# Shaping a minibinder against a DUF721 domain

The surface in question runs across a helical stretch, over neighboring strands and out to a loop near the end of the chain. It belongs to a DUF721 domain-containing protein from Candidatus Uhrbacteria, and the binder is an 83-residue miniprotein. Every structure and binding change here comes from a computer model judging predicted interfaces, with nothing measured.

Target sequence: MMHSLKDLLPDALRRGRIGREVATIKLIETFNNLAEERLPANRKQDVRAISYKDQILNVACKNNLAAHWVVSQELNLISALSRSVPEAHVLKIKPKNQVSNYDF

Starting binder: SYNLSKKDLKELLRYMINFLEFAIEFLEGSDGSDDDTLDDFDDKVGIIKNILEEIEDEVEDDEELKELFEEVEEKMEKYEKLR

Predicted structure:
């Protein structure tokens, strides 16, 4: 009975895709939990991870203070993320301006 | 790659619920003008849908997993209705 490598590749590629997607969900929520733990109560909603692409975690920031916090904490956050989600390899955390609920 | 323990599956499903609750609240409070954020949400809902399809058979044996899975499906339906 013949079992060729090509019969296995679609399943292996599909499992690899799902694994990356699971890691993305875990990474986003883990960042949000870390930020919630580390920000004062009145600023806990000022940052929220929204996407992860090409090893860059994009984080919505309500204002320049929130963006500065993300930049200043980047290495500490990457270190904590790599311990909590070792299958993800975050190279950079990028603050993004969020205009809708704050600035005119 | 997706061969997760029962504990890990419960945690993953709860993360999905938390994300969907946030997305629904954002959509209910939004006038629809933030296209970039809504596009990012749509991408994540697509990711959640792919994951649910892959784990559907794995949750059949556990009552708590089935309840969480159904809650994710309910919130996805609500998101899609509002979106």
């Amino acid at each position: 009975m013949m079992h060729s490598l090509k019969d296995l590749l679609p399943d292996a590629l599909r499992r690899g895709r799902i694994g990356r997607e699971v890691a993305t969900i875990k990474l986003i929520e883990t960042f949000n939990n870390l930020a919630e733990e580390r920000l004062p109560a009145n600023r806990k909603q000022d940052v929220r991870a929204i996407s992860y692409k090409d090893q860059i975690l994009n984080v919505a920031c309500k204002n320049n203070l929130a963006a500065h916090w993300v930049v200043s904490q980047e290495l500490n956050l990457i270190s904590a993320l790599s311990r909590s989600v070792p299958e993800a390899h975050v190279l950079k955390i990028k603050p993004k301006n969020q205009v809708s609920n704050y600035d005119f | 790659s997706y061969n997760l323990s029962k504990k890990d599956l419960k945690e993953l499903l709860r993360y999905m619920i938390n994300f969907l609750e946030f997305a629904i609240e954002f959509l209910e409070g939004s006038d629809g003008s933030d296209d970039d954020t809504l596009d990012d949400f749509d991408d994540k809902v697509g990711i959640i849908k792919n994951i649910l399809e892959e784990i559907e058979d794995e949750v059949e044996d556990d009552e708590e997993l089935k309840e969480l899975f159904e809650e994710v499906e309910e919130k996805m339906e609500k998101y899609e209705k509002l979106r």

Each candidate makes replacements in the running best binder. That is initially the starting design, which the model cannot place reliably on the target, so its contacts are unknown.

## 1. Tyr15, Phe22 and Asn50

What is the verdict on Tyr15 to Ile and Phe22 to Trp in the first helix, with Asn50 to Gln in the second: help, hindrance or neither? A predicted hindrance. The binder's placement stays uncertain, so no contact explains it.

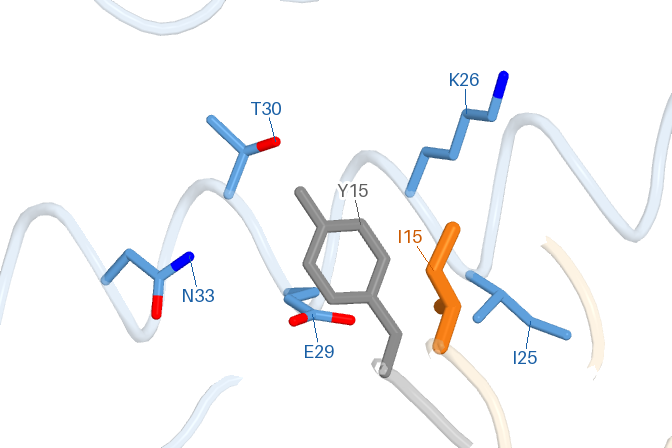
Tyr15 to Ile near target Ile25 and Glu29, with the old side chain gray, the new one orange and target residues blue. The close-ups each come from a single predicted structure, whose polar contacts are dashed; the text goes by what most predictions agree on, which may be fewer bonds.

## 2. Ser1, Ile47 and Glu54

Good idea or bad: Ser1 to Tyr at the chain's start, with Ile47 to Arg and Glu54 to Val in the second helix? Bad idea; predicted binding drops. Arginine may suit a hydrophobic position poorly, but there is no dependable structure to check.

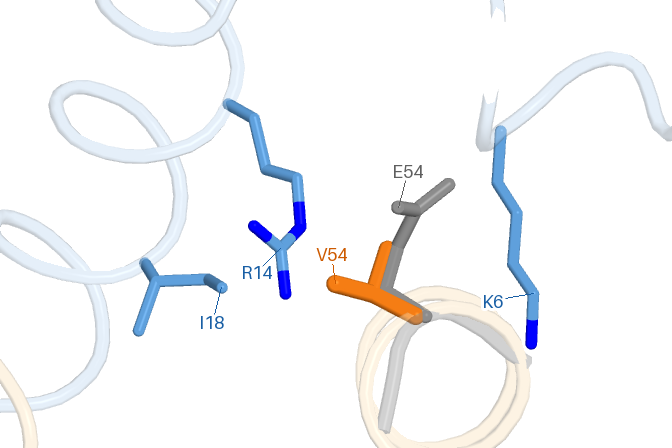
Glu54 to Val near target Lys6, Arg14 and Ile18, with the old binder overlaid on the new pose.

## 3. Leu12, Asn18 and Ile51

Do Leu12 to Lys and Asn18 to His in the first helix, plus Ile51 to Ala in the second, improve on the running best? No, the model sees a step backward. Docking remains unresolved, though losing large hydrophobic side chains is a plausible cost.

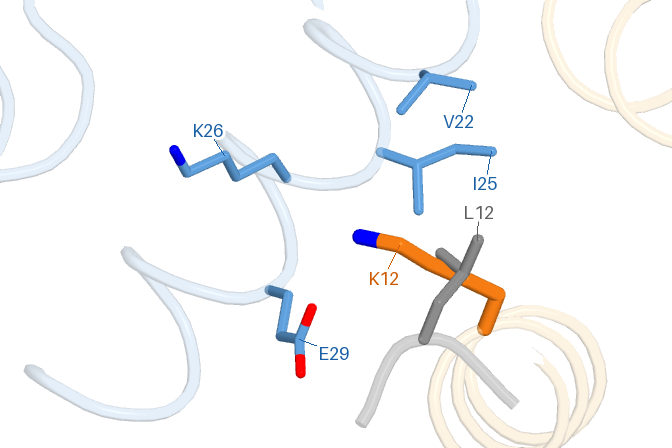
Leu12 to Lys near target Val22, Ile25, Lys26 and Glu29.

## 4. Ser1, Asp40 and Asn50

Do Ser1 to Tyr at the tip and Asp40 to Gln and Asn50 to Gln in the second helix help or hinder? They hinder, by the prediction, and leave no trustworthy interface to interpret.

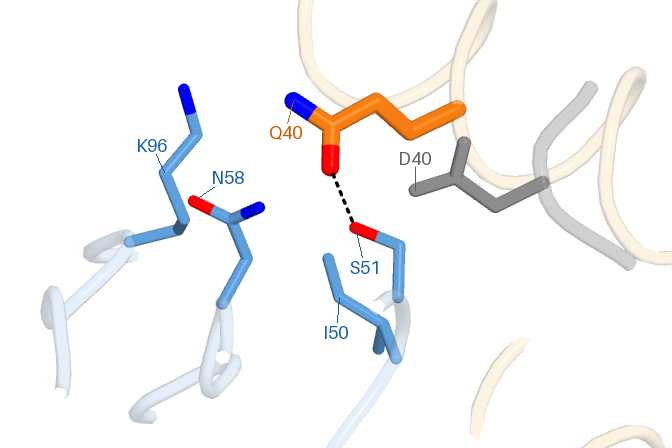
Asp40 to Gln near target Ile50, Ser51, Asn58 and Lys96.

## 5. Leu4, Asn18 and Ile51

Is it a good idea to combine Leu4 to Arg in the opening loop with Asn18 to Asp and Ile51 to Gln in the helices? No; computed binding falls. This more polar binder also lacks a settled position.

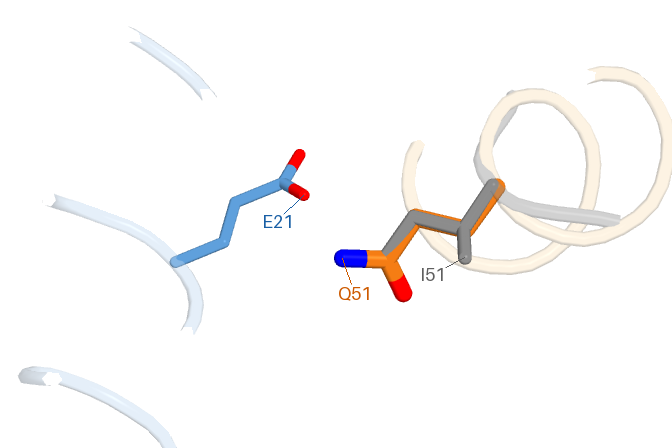
Ile51 to Gln near target Glu21, with the old binder overlaid on the new pose.

## 6. Phe22, Phe26 and Asn50

Do Phe22 to Trp and Phe26 to Glu in the first helix, with Asn50 to Asp in the second, beat the running best? No, they are a predicted setback. The added negative charge comes without a credible docking, so the cause is unclear.

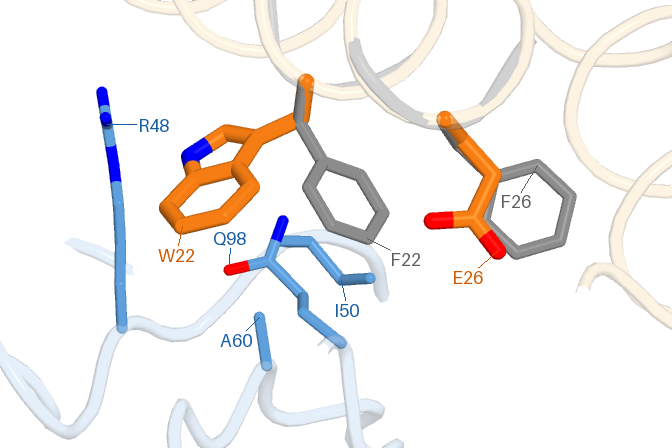
Phe22 to Trp and Phe26 to Glu near target Arg48, Ile50, Ala60 and Gln98, with the old binder overlaid on the new pose.

## 7. Asp43

Is Asp43 to Arg, a charge reversal in the second helix, a help or a hindrance? A hindrance in the model. The replacement acts alone, but the arrangement is too uncertain to say why.

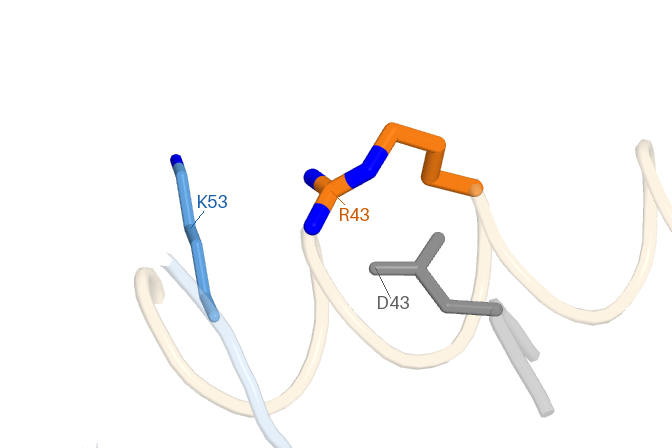
Asp43 to Arg near target Lys53.

## 8. Leu12, Phe22 and Asp40

Good move or bad: Leu12 to Phe and Phe22 to Val in the first helix, with Asp40 to Leu in the second? Bad; expected affinity drops. Rearranging hydrophobic bulk this way yields no convincing complex.

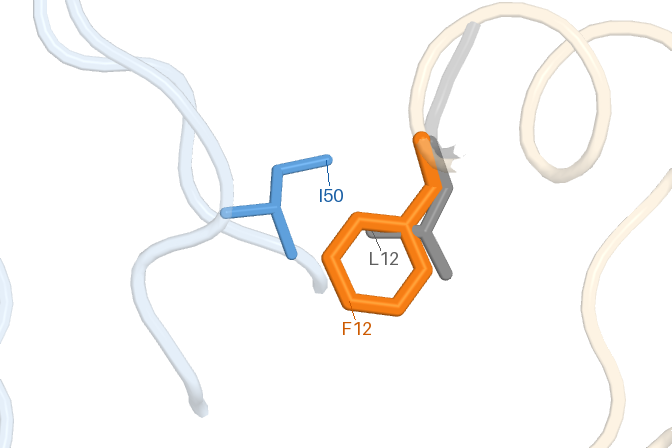
Leu12 to Phe with target Ile50 shown and the old binder overlaid on the new pose.

## 9. Tyr15, Gly32 and Ser33

Do Tyr15 to Ala in the first helix, with Gly32 to Glu and Ser33 to Val in the following loop, improve on the running best? Yes, a predicted improvement, and all three carry forward.

The binder now docks credibly, with Ala15 against target Glu29, while Glu32 and Val33 make no lasting target contact. A smaller side chain may let the helix approach closely, or the loop may take a better shape; the effects cannot be separated.

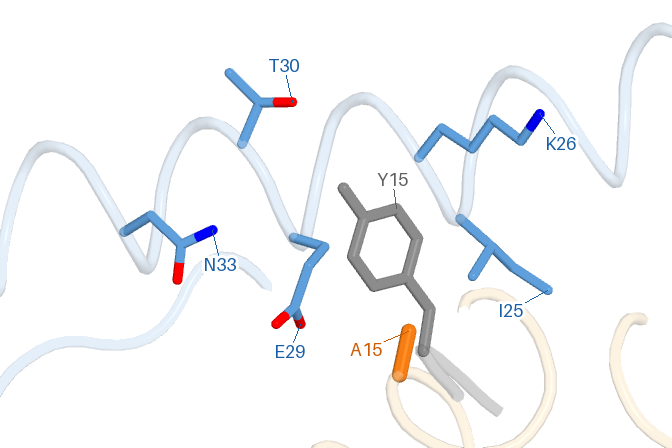
Tyr15 to Ala near target Ile25, Lys26, Glu29, Thr30 and Asn33.

## 10. Asp40

In the second helix, Asp40 lies against target Ile50, Ser51 and Asn58, hydrogen-bonds to that serine and forms a salt bridge with target Lys96. What is the verdict on Asp40 to Gly? A predicted help, and it joins the running best.

Gly40 only grazes target Ile50 and Ser51. Binder Asp36 takes over the salt bridge, Phe22 shifts from target Ala60 to Ile50, and Lys44 reaches target Thr24, while binder Met16 and Phe19 lose packing. Removing the side chain perhaps lets the helices reseat, though the contacts do not clearly explain the gain.

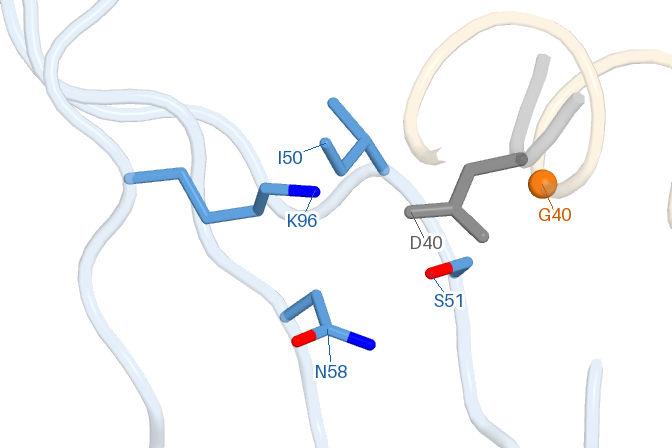
Asp40 to Gly near target Ile50, Ser51, Asn58 and Lys96.

## 11. Ile51

The binder's Ile51, in the second helix, rests on target Glu21 and Val22. Is Ile51 to Val a good idea or a bad one? Neither, really. Predicted binding holds steady, and the running best is unchanged.

Val51 keeps both partners and adds target Ile25, which binder Met16 and Lys44 also reach. Either branched hydrophobic side chain appears to fit.

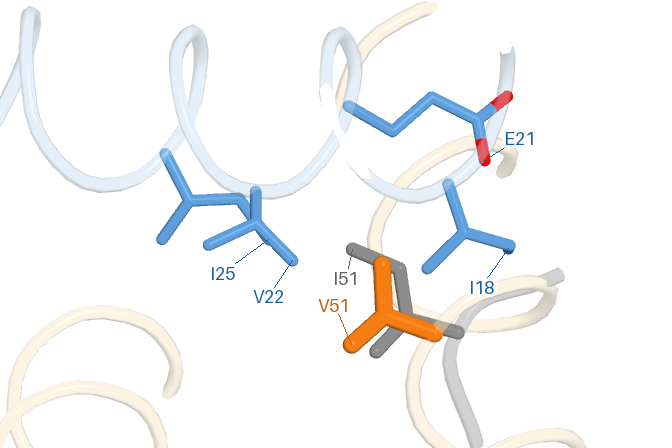
Ile51 to Val near target Ile18, Glu21, Val22 and Ile25.

## 12. Leu12, Ile51 and Glu54

Leu12 touches target Val22 and Ile25, and Ile51 touches target Glu21 and Val22. Glu54 lies along target Ile18 and forms a salt bridge with target Arg14. Do Leu12 to Phe, Ile51 to Met and Glu54 to Met improve on the running best? No, they are a large predicted step backward.

The model can no longer place the binder. Crowding around target Val22 and the loss of a charge pair are both plausible causes.

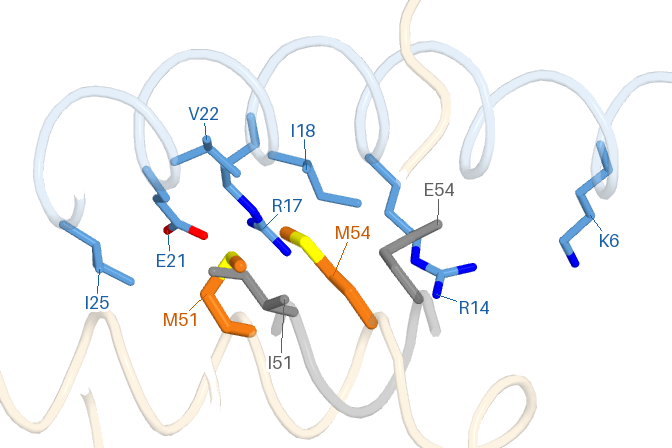
Glu54 to Met and Ile51 to Met near target Arg14, Ile18, Glu21, Val22 and Ile25.

## 13. Phe41, Asp43 and Ile51

Along the binder's second helix, Phe41 meets target Ile50, Asp43 brushes target Lys53, and Ile51 meets target Glu21 and Val22. Do Phe41 to Leu, Asp43 to Leu and Ile51 to Val help or hinder? They hinder predicted binding.

Leu41 hardly reaches target Ile50, Leu43 still skims target Lys53, and Val51 adds target Ile25. Since the valine alone is neutral, suspicion falls on losing the aromatic ring, the negative charge near the lysine, or both.

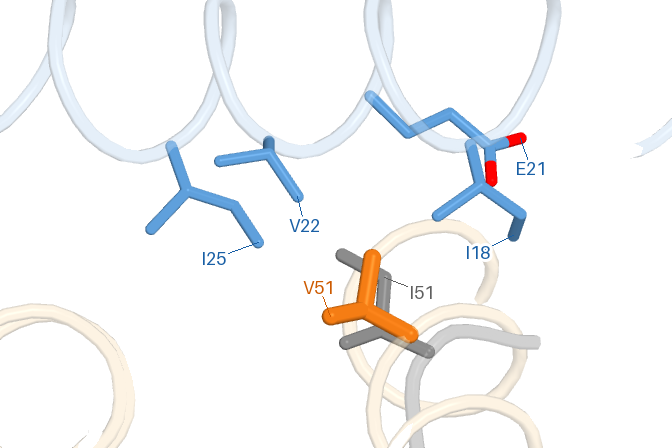
Ile51 to Val near target Ile18, Glu21, Val22 and Ile25.

## 14. Phe19, Ser30 and Ile51

Phe19, in the first helix, skims target Ile28 and Ile50. Ser30, in the loop, brushes target Val99 and Ser100, while Ile51 rests on target Glu21 and Val22. Good idea or bad: Phe19 to Tyr, Ser30 to Asn and Ile51 to Val? Good idea; predicted affinity rises sharply, and all three are kept.

Tyr19 settles against both target isoleucines and hydrogen-bonds to the backbone of target Ile50. Asn30 hydrogen-bonds to target Ser100 and contacts target Tyr102, and Val51 adds target Ile25. Binder Tyr2 gains target Gly19 and Val22, although Asp36 loses its salt bridge. With valine neutral alone, the new hydrogen bonds and closer fit at 19 and 30 probably matter most, in unknown shares.

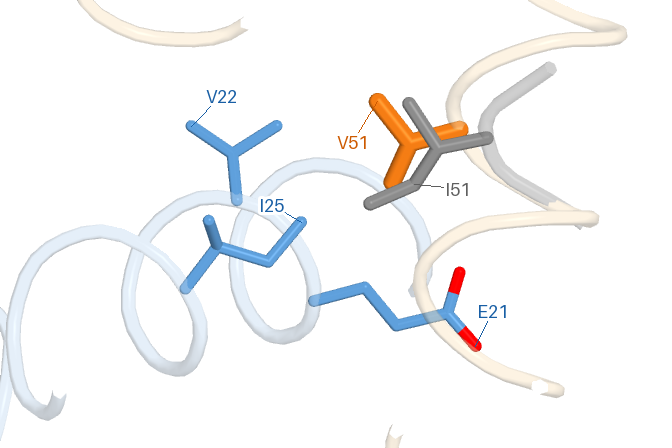
Ile51 to Val near target Glu21, Val22 and Ile25.

## 15. Asn30, Asp36 and Asn50

Asn30 hydrogen-bonds to target Ser100, Asp36 grazes target Lys96, and Asn50 hydrogen-bonds to target Glu21. Do Asn30 to Asp, Asp36 to Ala and Asn50 to Asp improve on the running best? No, the computed result is far worse.

Asp30 and Ala36 hold no stable target contact. Asp50 forms a salt bridge with target Arg17 but sits close to the negative target Glu21. That repulsion and the lost loop contact likely outweigh the new pairing.

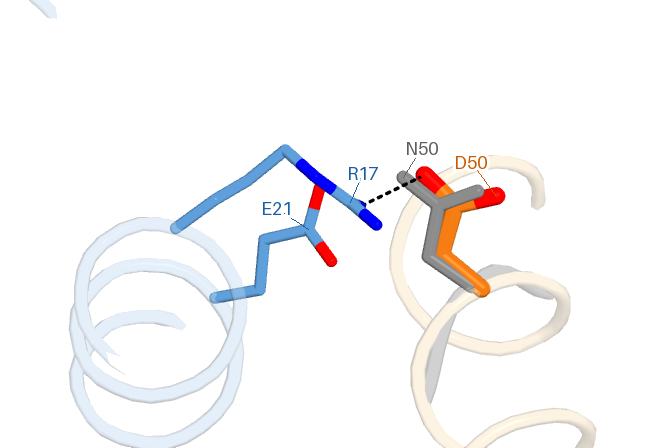
Asn50 to Asp near target Arg17 and Glu21.

## 16. Phe22, Asp31 and Glu54

Phe22 leans on target Arg48, the loop's Asp31 has no regular partner, and Glu54 pairs with target Arg14. What is the verdict on Phe22 to Glu, Asp31 to Glu and Glu54 to Lys? A severe predicted hindrance.

Reliable docking disappears. Lysine would bring positive charge toward target Arg14, and glutamate removes a packing ring, so either could contribute.

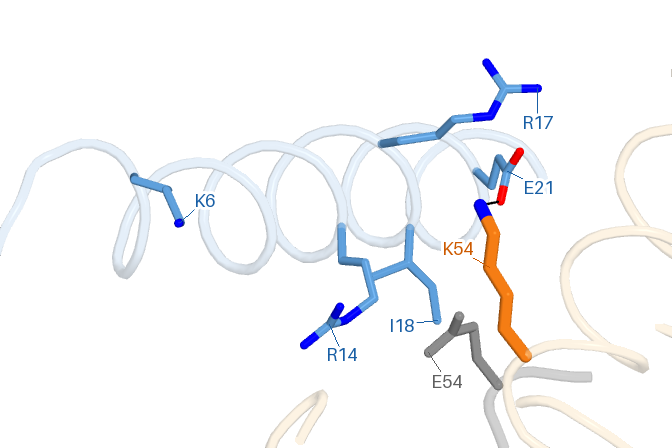
Glu54 to Lys near target Lys6, Arg14, Arg17, Ile18 and Glu21.

## 17. Asn18

In the first helix, Asn18 hydrogen-bonds to target Glu29. Is Asn18 to Arg a good idea or a bad one? Neither; modelled binding stays about level, and the running best stands.

Arg18 forms a salt bridge with that glutamate, while binder Tyr2 loses target Ile18 and Val22. The changes may cancel, or an exposed salt bridge may offer little over a hydrogen bond.

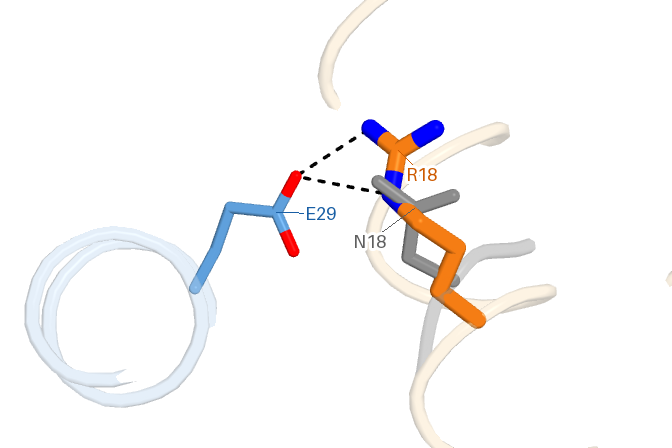
Asn18 to Arg near target Glu29.

## What this target wants

The overall best is candidate 14, with a confidently modelled interface and far better predicted binding than the start. It carries Tyr15 to Ala, Phe19 to Tyr, Ser30 to Asn, Gly32 to Glu, Ser33 to Val, Asp40 to Gly and Ile51 to Val.

Final binder: SYNLSKKDLKELLRAMINYLEFAIEFLEGNDEVDDDTLDGFDDKVGIIKNVLEEIEDEVEDDEELKELFEEVEEKMEKYEKLR

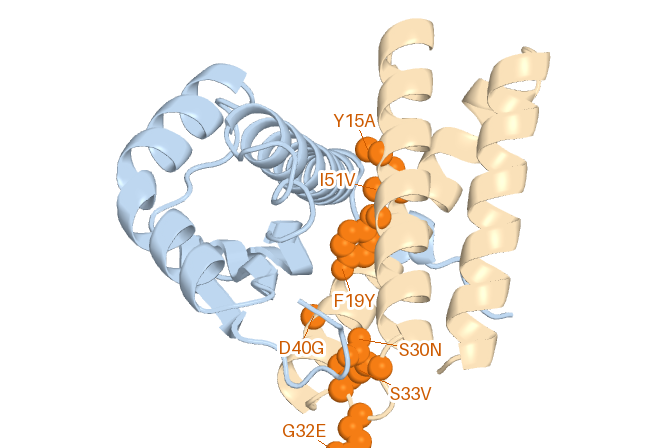
The final complex, with the target pale blue, the binder pale orange and side chains that differ from the start as orange spheres.

The predictions favor hydrophobic cover for the target's Val22 and Ile25, supplied between them by binder Leu12, Met16, Ile47, Ile48 and valine or isoleucine at 51. They also favor aromatic rings along the strands and tail: binder Tyr19 and Phe41 on target Ile50, Phe22 on target Arg48, and Phe26 on target Gln98. Small residues suit binder positions 15 and 40.

Around these, the favored polar pairs are binder Glu54 with target Arg14, Asn50 with target Glu21, Asn30 with target Ser100, and asparagine or arginine at 18 with target Glu29.

Most evidence comes from grouped replacements, so the warnings are tentative. The predictions argue against extra bulk at binder position 12, losing the rings at 22 and 41, acids at 30 and 50, and giving up the negative charge at 54.